Covering a Phenylalanine-Rich Surface on an S24 Peptidase Domain

Some protein surfaces ask two things of a binder at once. The site considered here, on a Peptidase S24 protein from a Verrucomicrobiota bacterium, sets a patch of aromatic and aliphatic side chains among acidic and basic ones. A binder must cover the greasy part without leaving the charges poorly matched, and it must also satisfy exposed backbone groups at the edges. The binder was a small protein with a flexible N-terminal loop followed by two helices. All structures and all changes in binding described below were computed by a prediction model; none was measured in a laboratory.

The target chain was: MKNADIHTGGSGGGFPSPAEHFPKGSLSLDDYLVKRPAATFFMRMEGEALVLQGICPGDILVVDRSLAPAPGDLAVVVVENEYLVRVWRKGKDGGVRLEAANPAFEPIDVPPRHPVDLFGKVTAVVRKL

The starting binder, which served as the first baseline, was: SPGGSGPPTKEEMRAHLKENMEIEQLMLRFIREAGSENAEDLMAQVRKMFGRVLKAMRDYLAQ

The two are predicted to dock like this:
């Protein structure tokens, strides 16, 4: 039980350099939400395209322009000079299908020869209750 | 008019800067209105986070 100090200076703990010996659970919002400040944009959700995912008008989206969405991710795209927020899906023949989380909105099929104009991946949603 | 995958124009970046400044103030107001015991720490974290994002936008505009 000697190492019940759980090795404040022993094996199992604290071997990283002093810069890496942070208390666990000490996470900042900055580290959590903003990986690349130059690629990070906060945007206000408008409309009801994502209500079935619990994302409502007035919610704040954290958008990273350096990231490509994978299937199932939320993405901000530019269509007809408007920002839209949609679920990114694989489409037919290697294209993209952009789905709303709301049956009142029809999916948008983007063929592979006309790639979608991607603004960025939504990495977090900040919601006021 | 939004710029998709291409680099933002300076006009577009100014709009993003203005919006992100407003969102910072909105988040600070949410924290104050919630009245939590850790409100000052949370507000400091919000200011730090937006400080980095807004600086990047301002640097872009200064080019």
């Amino acid at each position: 039980m000697k190492n019940a100090d759980i090795h404040t200076g022993g094996s199992g703990g604290g071997f990283p350099s002093p810069a890496e010996h942070f208390p666990k659970g000490s996470l900042s919002l900055d580290d959590y939400l903003v990986k690349r400040p130059a690629a990070t944009f906060f945007m206000r959700m408008e409309g009801e395209a994502l209500v079935l995912q619990g994302i409502c008008p007035g919610d704040i989206l954290v958008v990273d322009r350096s990231l490509a969405p994978a299937p199932g991710d939320l993405a901000v795209v530019v269509v007809e000079n408007e920002y839209l927020v949609r679920v990114w899906r694989k489409g037919k023949d290697g294209g993209v299908r952009l789905e709303a989380a709301n049956p009142a909105f029809e999916p948008i099929d983007v063929p592979p020869r006309h790639p979608v104009d991607l603004f960025g991946k939504v990495t977090a949603v900040v919601r006021k209750l | 008019s939004p710029g998709g995958s291409g680099p933002p124009t300076k006009e577009e970046m100014r709009a993003h800067l203005k919006e992100n400044m407003e969102i910072e103030q909105l988040m600070l107001r949410f924290i104050r209105e919630a009245g939590s015991e850790n409100a000052e720490d949370l507000m400091a974290q919000v200011r730090k986070m937006f400080g980095r994002v807004l600086k990047a936008m301002r640097d872009y505009l200064a080019q």

In the starting model, helix 1 of the binder lay across the target's Phe41, Phe42, Met43 and Ile60, with binder Glu19 and Glu22 near target Arg44. Helix 2 covered target Leu29, Leu33 and Val34, and binder Arg52 paired with target Asp30. The binder's loop ran beside target Arg65, Asp117 and Leu118, held largely by hydrogen bonds. Each variant below was compared with the baseline of the moment, which changed only when a variant ranked higher.

The first variant placed leucine in place of Glu19, on helix 1 of the binder. It was predicted to be severely damaging, and the baseline was kept. Glu19 had packed against target Arg44 and formed a salt bridge with it. With leucine, the model gave no dependable placement of the binder, so no replacement contacts can be described. A likely reason is that an oily side chain is a poor partner for a charged arginine.

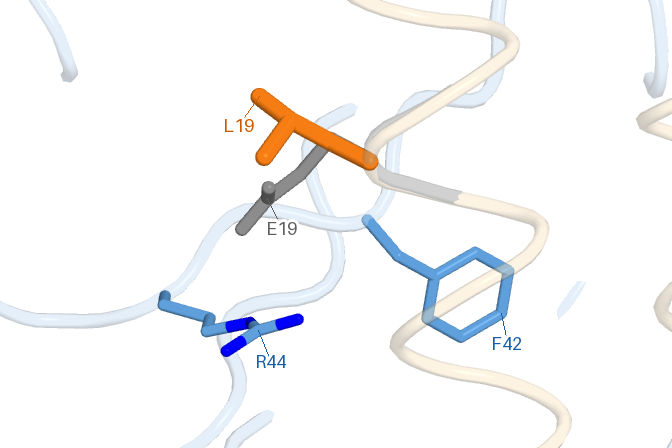
Leucine (orange) in place of the binder's Glu19 (gray), laid onto the earlier design's pose, with target Phe42 and Arg44 in blue. Only one of the repeated predictions is pictured each time, with dashes for its possible hydrogen bonds; the description keeps to bonds found in a majority of the models.

The next variant put valine in place of Asn20, the neighboring position on helix 1. This substitution was predicted to diminish binding greatly, so the baseline did not change. The side chain of Asn20 had hydrogen-bonded to the backbone of target Phe42 while also packing on that residue. Here too the variant had no reliable modelled pose. Valine's side chain cannot hydrogen-bond, which probably contributed to the loss.

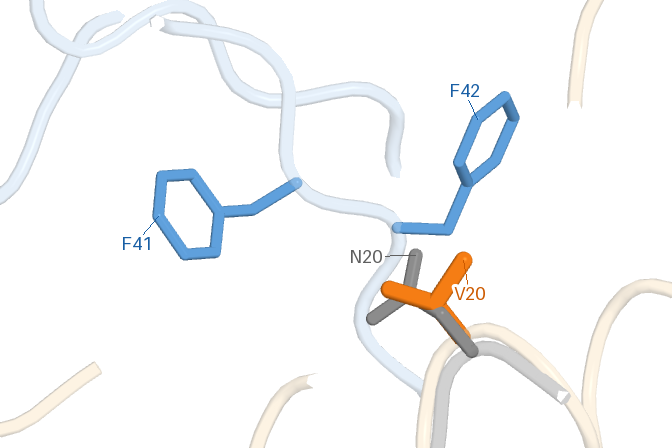
Valine in place of the binder's Asn20, laid onto the earlier design's pose, with target Phe41 and Phe42.

Phenylalanine in place of Leu26, also on helix 1, came next. The variant was predicted to bind more weakly and was set aside. Leu26 had only grazed target Ile60, and the new ring only grazed target Arg44. Elsewhere, the side chain of binder Glu19 gained a hydrogen bond to the backbone of Arg44, while binder Ile23 lost its packing on that same arginine. The larger ring may simply have added bulk without finding a surface to cover.

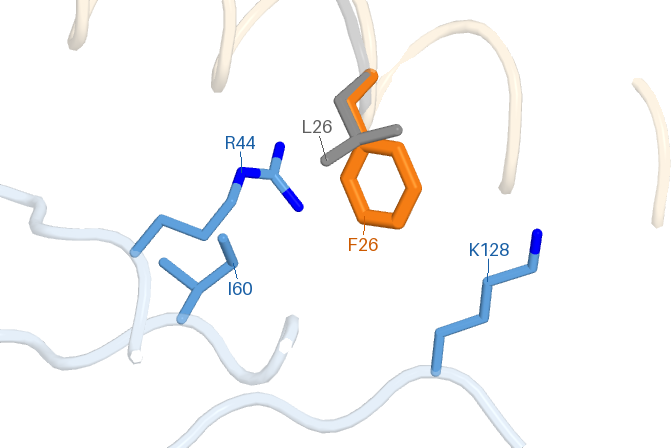
Phenylalanine in place of the binder's Leu26, with target Arg44, Ile60 and Lys128.

A further variant returned to position 19, with methionine in place of Glu19. It was predicted to be harmful, and the baseline stood. The salt bridge and packing with target Arg44 gave way to packing on target Met43, and binder Gln45, on helix 2, lost its packing on target Leu29. As with leucine, an uncharged, oily side chain seems ill suited to a place beside Arg44, even when it finds another greasy residue to touch.

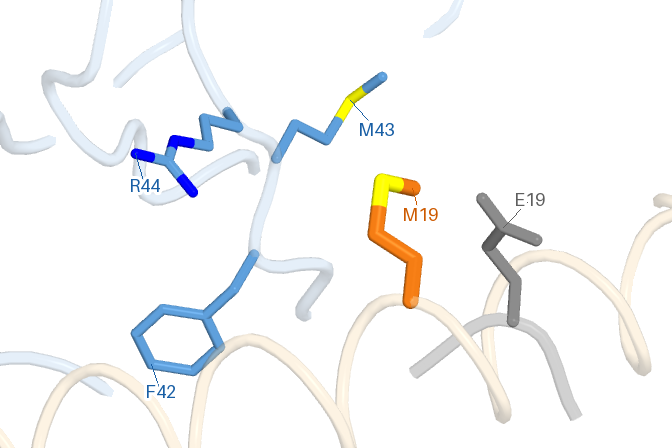
Methionine in place of the binder's Glu19, with target Phe42, Met43 and Arg44.

Attention then moved to the binder's loop, with leucine in place of Pro8. This substitution was predicted to be advantageous, and the variant became the new baseline. Pro8 had made only slight contact with target Arg65, whereas Leu8 packed on target Phe41, Arg65 and Phe119. Nearby, binder Gly4 gained a backbone-to-backbone hydrogen bond with Arg65, and the side chain of binder Ser5 gained one to the backbone of target Leu118. The benefit probably came in part from leucine's greasy side chain covering the two phenylalanines.

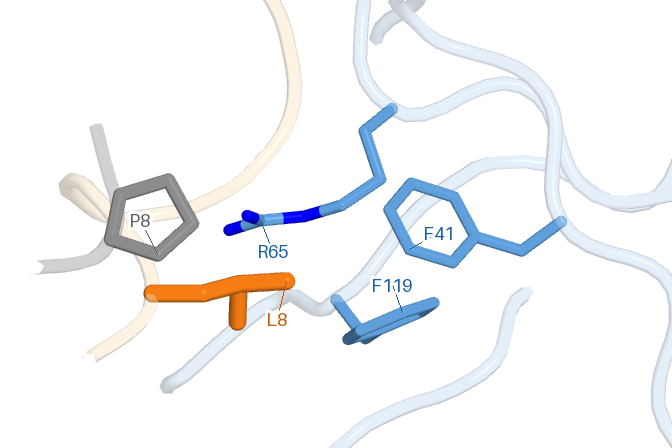
Leucine in place of the binder's Pro8, with target Phe41, Arg65 and Phe119.

On this new baseline, asparagine was tried in place of Leu26. The change was predicted to be tolerated, with binding about the same, and it was not carried forward. Neither side chain held a steady contact with the target. On helix 2, the side chain of binder Arg52 gained a hydrogen bond to the backbone of target Val34, and binder Val53 gained packing on target Phe42, without a clear net benefit. A position that touches so little can plausibly accept a polar residue.

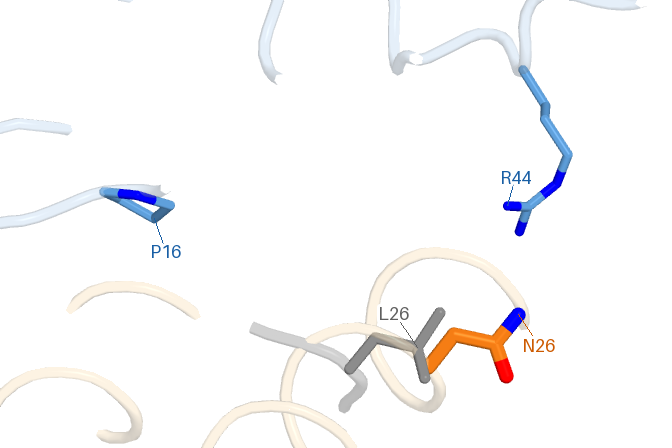
Asparagine in place of the binder's Leu26, with target Pro16 and Arg44.

Arginine in place of Glu19 followed. It was predicted to be harmless, neither better nor worse to any clear degree, and the baseline was retained. In this comparison Glu19 only skimmed target His7, Gly9, Gly10, Phe42 and Arg44, and the new arginine only skimmed target Tyr83. The modelled pose also shifted, so this was not a simple exchange of one side chain for another. The contacts do not explain why a reversed charge was accepted.

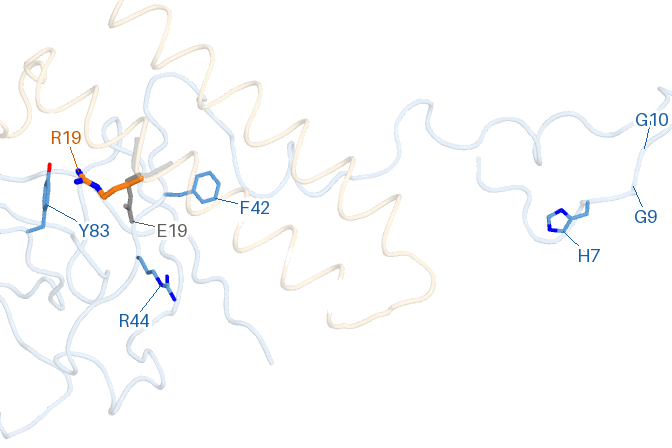
Arginine in place of the binder's Glu19, with target His7, Gly9, Gly10, Phe42, Arg44 and Tyr83.

On helix 2, threonine in place of Val53 ranked lower in the predictions, and valine was kept. Val53 had packed on target Val34 and Thr40; Thr53 packed on target Phe42 instead. The two side chains are similar in size, so the likelier handicap was threonine's polar hydroxyl group in largely greasy surroundings.

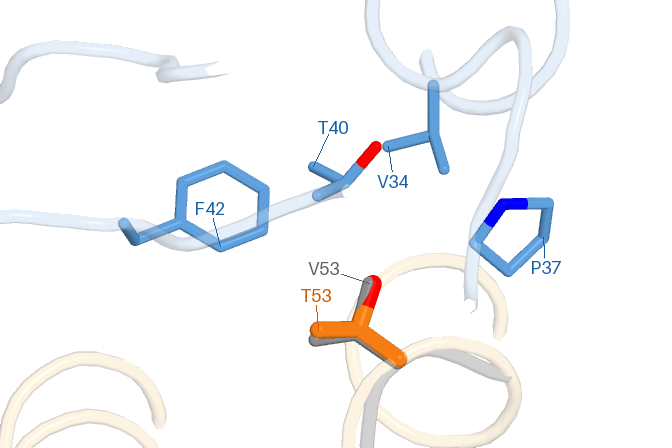
Threonine in place of the binder's Val53, with target Val34, Pro37, Thr40 and Phe42.

The loop was then revisited with valine in place of Leu8. This variant was predicted to bind more weakly than the baseline, which remained in force. Valine kept the packing on target Arg65 but lost that on target Phe41 and Phe119. Elsewhere, binder Phe30 gained packing on target Phe15. Valine's shorter side chain probably left the phenylalanines less well covered.

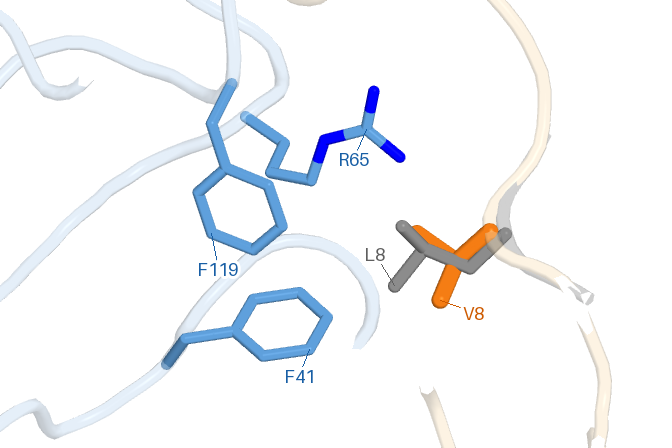
Valine in place of the binder's Leu8, with target Phe41, Arg65 and Phe119.

Alanine in place of Leu8 was predicted to be harmful as well, and leucine stayed. Only a slight touch on target Arg65 remained. Binder Gly4 lost its backbone-to-backbone hydrogen bond with Arg65, although binder Val53 gained packing on target Phe42. The small methyl group of alanine likely offered too little greasy surface.

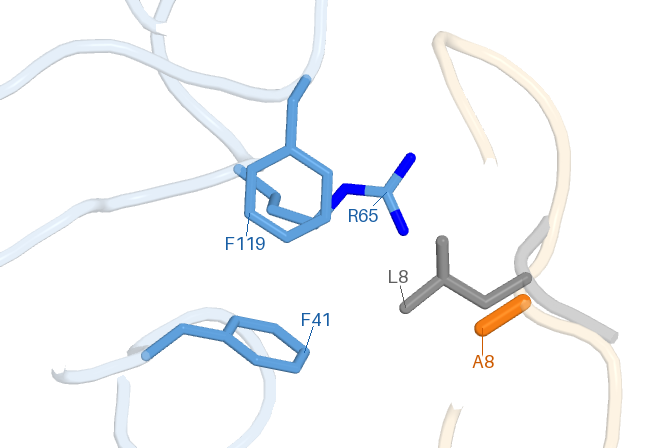
Alanine in place of the binder's Leu8, with target Phe41, Arg65 and Phe119.

Toward the far end of helix 1, aspartate took the place of Phe30. The substitution was predicted to boost binding, and this variant became the baseline, carrying Leu8 and Asp30 together. Both the old and the new residue packed on target Lys128. An acidic side chain is a natural match for a basic lysine, which may account for the gain, although the model showed packing here and not a defined salt bridge.

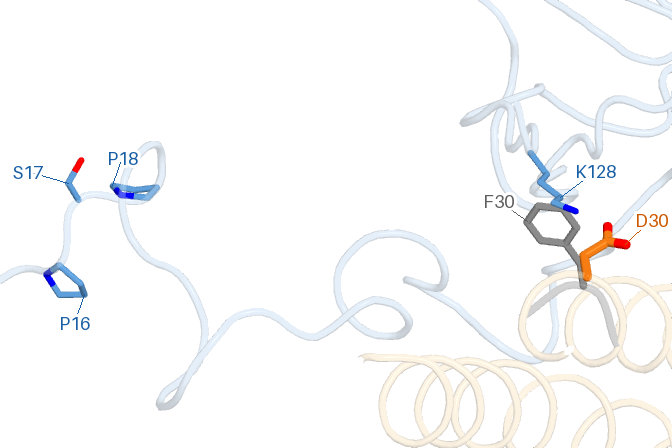
Aspartate in place of the binder's Phe30, with target Pro16, Ser17, Pro18 and Lys128.

Aspartate was also tried in place of Asn20. It was predicted to be damaging, and asparagine was retained. The side-chain hydrogen bond to the backbone of target Phe42 and the packing on that residue both survived, but neighboring binder Glu19 lost its salt bridge with target Arg44. The added negative charge may have been unwelcome here, since the direct contacts were preserved.

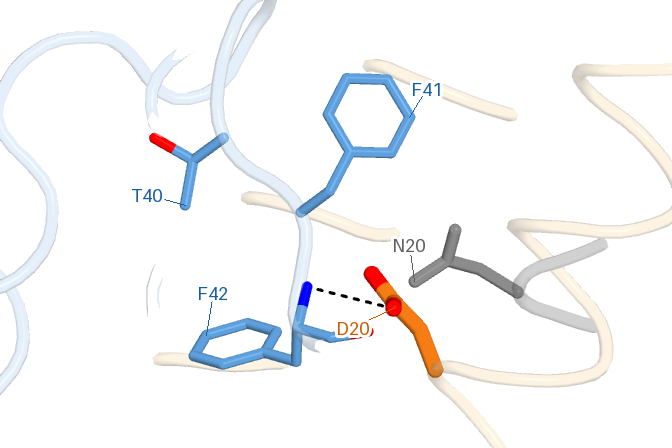
Aspartate in place of the binder's Asn20, with target Thr40, Phe41 and Phe42.

Near the end of helix 2, tyrosine in place of Met57 was predicted to be tolerated, with no clear change, so the baseline kept its methionine. Both residues packed on target Phe41. Tyrosine's side chain added a hydrogen bond to the backbone of target Thr40, and binder Ser5 gained packing on target Asp117. These extra contacts brought no evident advantage, and the model does not show why.

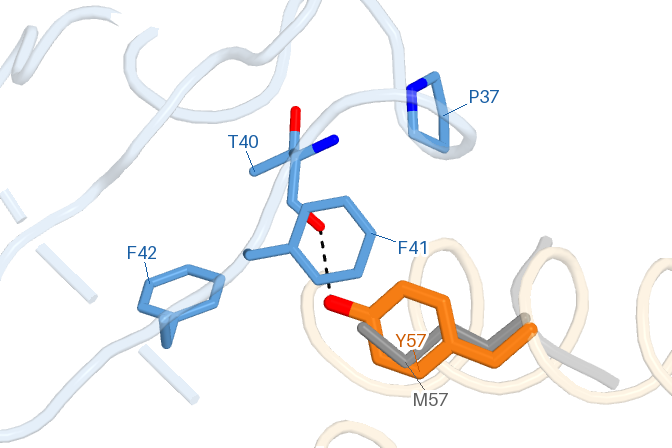
Tyrosine in place of the binder's Met57, with target Pro37, Thr40, Phe41 and Phe42.

Phenylalanine in place of Leu8 ranked lower in the predictions and was not adopted. It packed on the same target residues as leucine: Phe41, Arg65 and Phe119. However, the side chain of binder Ser5 lost its hydrogen bond to the backbone of target Leu118, and the backbone of binder Gly6 lost one to Arg65. The bulkier ring may have disturbed the loop.

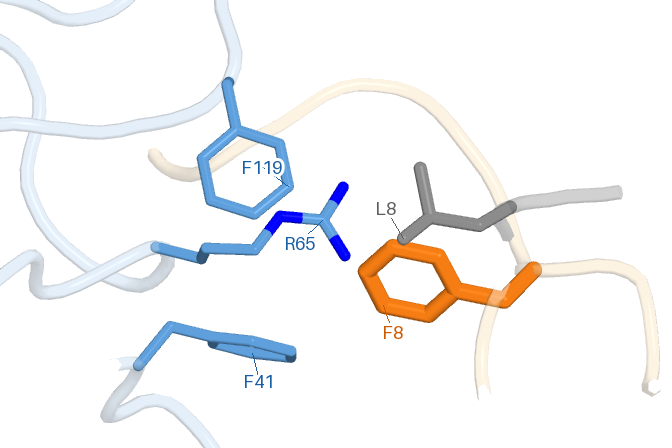
Phenylalanine in place of the binder's Leu8, with target Phe41, Arg65 and Phe119.

Tyrosine in place of Phe50, on helix 2, was predicted to weaken binding severely, and the baseline was unchanged. Both side chains packed on target Phe42, so the listed contacts do not explain so large a loss. One possibility is that the added hydroxyl group was poorly accommodated.

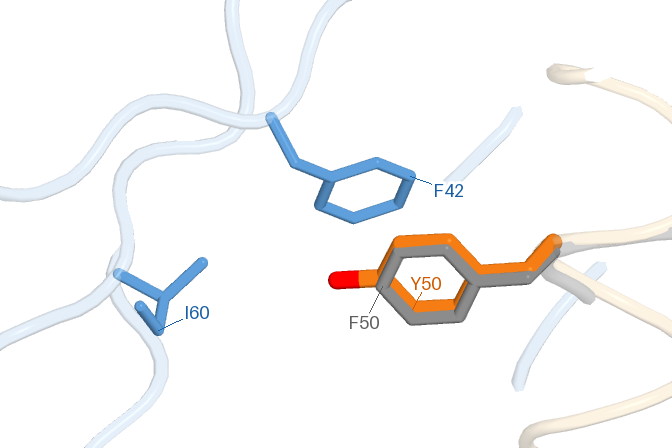
Tyrosine in place of the binder's Phe50, with target Phe42 and Ile60.

Phenylalanine in place of Ala56, also on helix 2, was predicted to be harmless, with binding about level, and alanine remained in the baseline. Both residues packed on target Ala38, and binder Ser5 gained packing on target Asp117. The large ring evidently fitted in the model, but it reached no additional target residue.

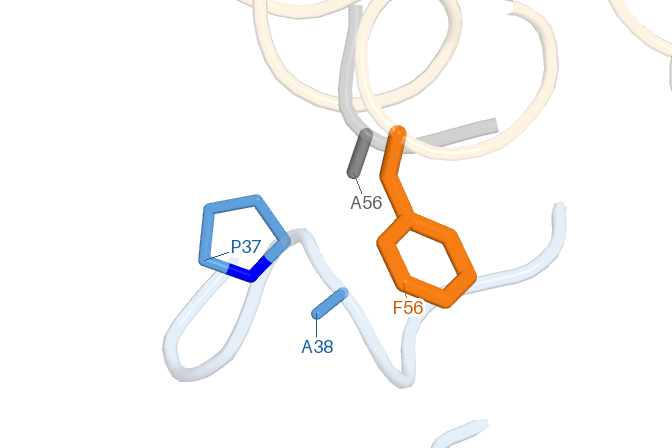
Phenylalanine in place of the binder's Ala56, with target Pro37 and Ala38.

Histidine in place of Lys48, on helix 2, was likewise predicted to be tolerated, leaving binding much as it was and the baseline as it stood. Lys48 had packed on target Asp30 and formed a salt bridge with it; His48 hydrogen-bonded to the same aspartate. Binder Met27 also gained packing on target Phe42. A polar link to Asp30 may be enough at this position.

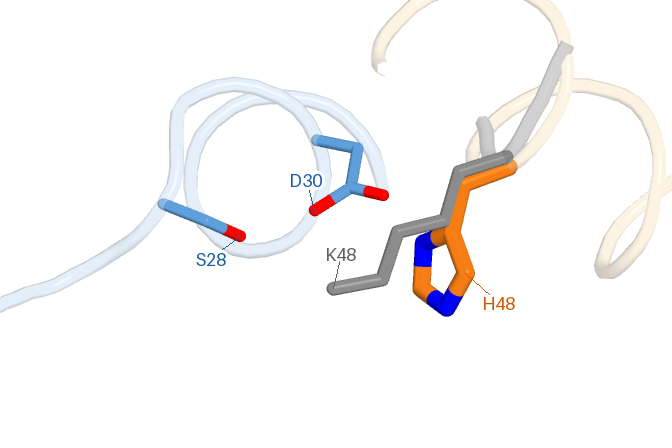
Histidine in place of the binder's Lys48, with target Ser28 and Asp30.

The best design overall was therefore the baseline carrying leucine in place of Pro8 and aspartate in place of Phe30. It was predicted to bind far more tightly than the starting binder, and its modelled interface was confident. Its sequence was: SPGGSGPLTKEEMRAHLKENMEIEQLMLRDIREAGSENAEDLMAQVRKMFGRVLKAMRDYLAQ

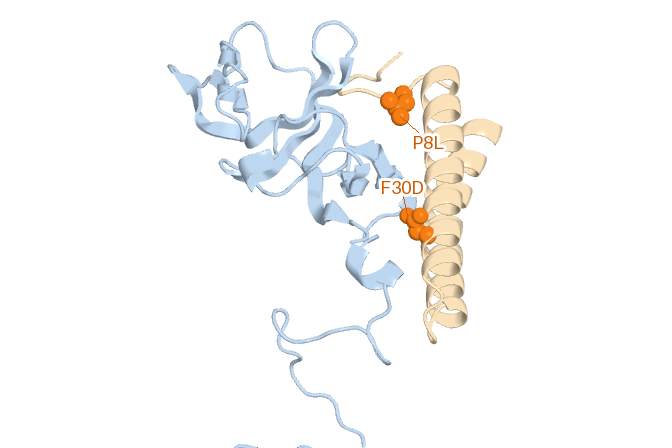
The whole final complex, with the target in pale blue, the binder in pale orange, and the side chains that differ from the start as orange spheres.

Taken together, the predictions favor a binder that covers this target's greasy center closely and keeps polar groups where they have partners. In the loop, position 8 favors leucine: valine and alanine covered less of target Phe41 and Phe119, while phenylalanine kept those contacts but ranked lower. On helix 1, position 20 favors asparagine, a neutral side chain that can hydrogen-bond to the backbone of target Phe42; valine and aspartate were both unfavorable. Position 19, near target Arg44, is best left as glutamate. Leucine and methionine were harmful there, and arginine was tolerated only in a shifted pose. Position 30, beside target Lys128, favors aspartate over phenylalanine.

On helix 2, position 50 favors phenylalanine and position 53 favors valine; adding a hydroxyl group at either was predicted to hurt. Positions 48, 56 and 57 look more permissive, as does position 26 on helix 1 toward asparagine, though not toward phenylalanine. Binder His16, Ile23 and Met49 also contact the central patch in the final model, but they were never varied, so their importance remains an inference. The main things to avoid are oily side chains facing Arg44, polar groups added within the greasy contacts, and bulk that gains no useful surface.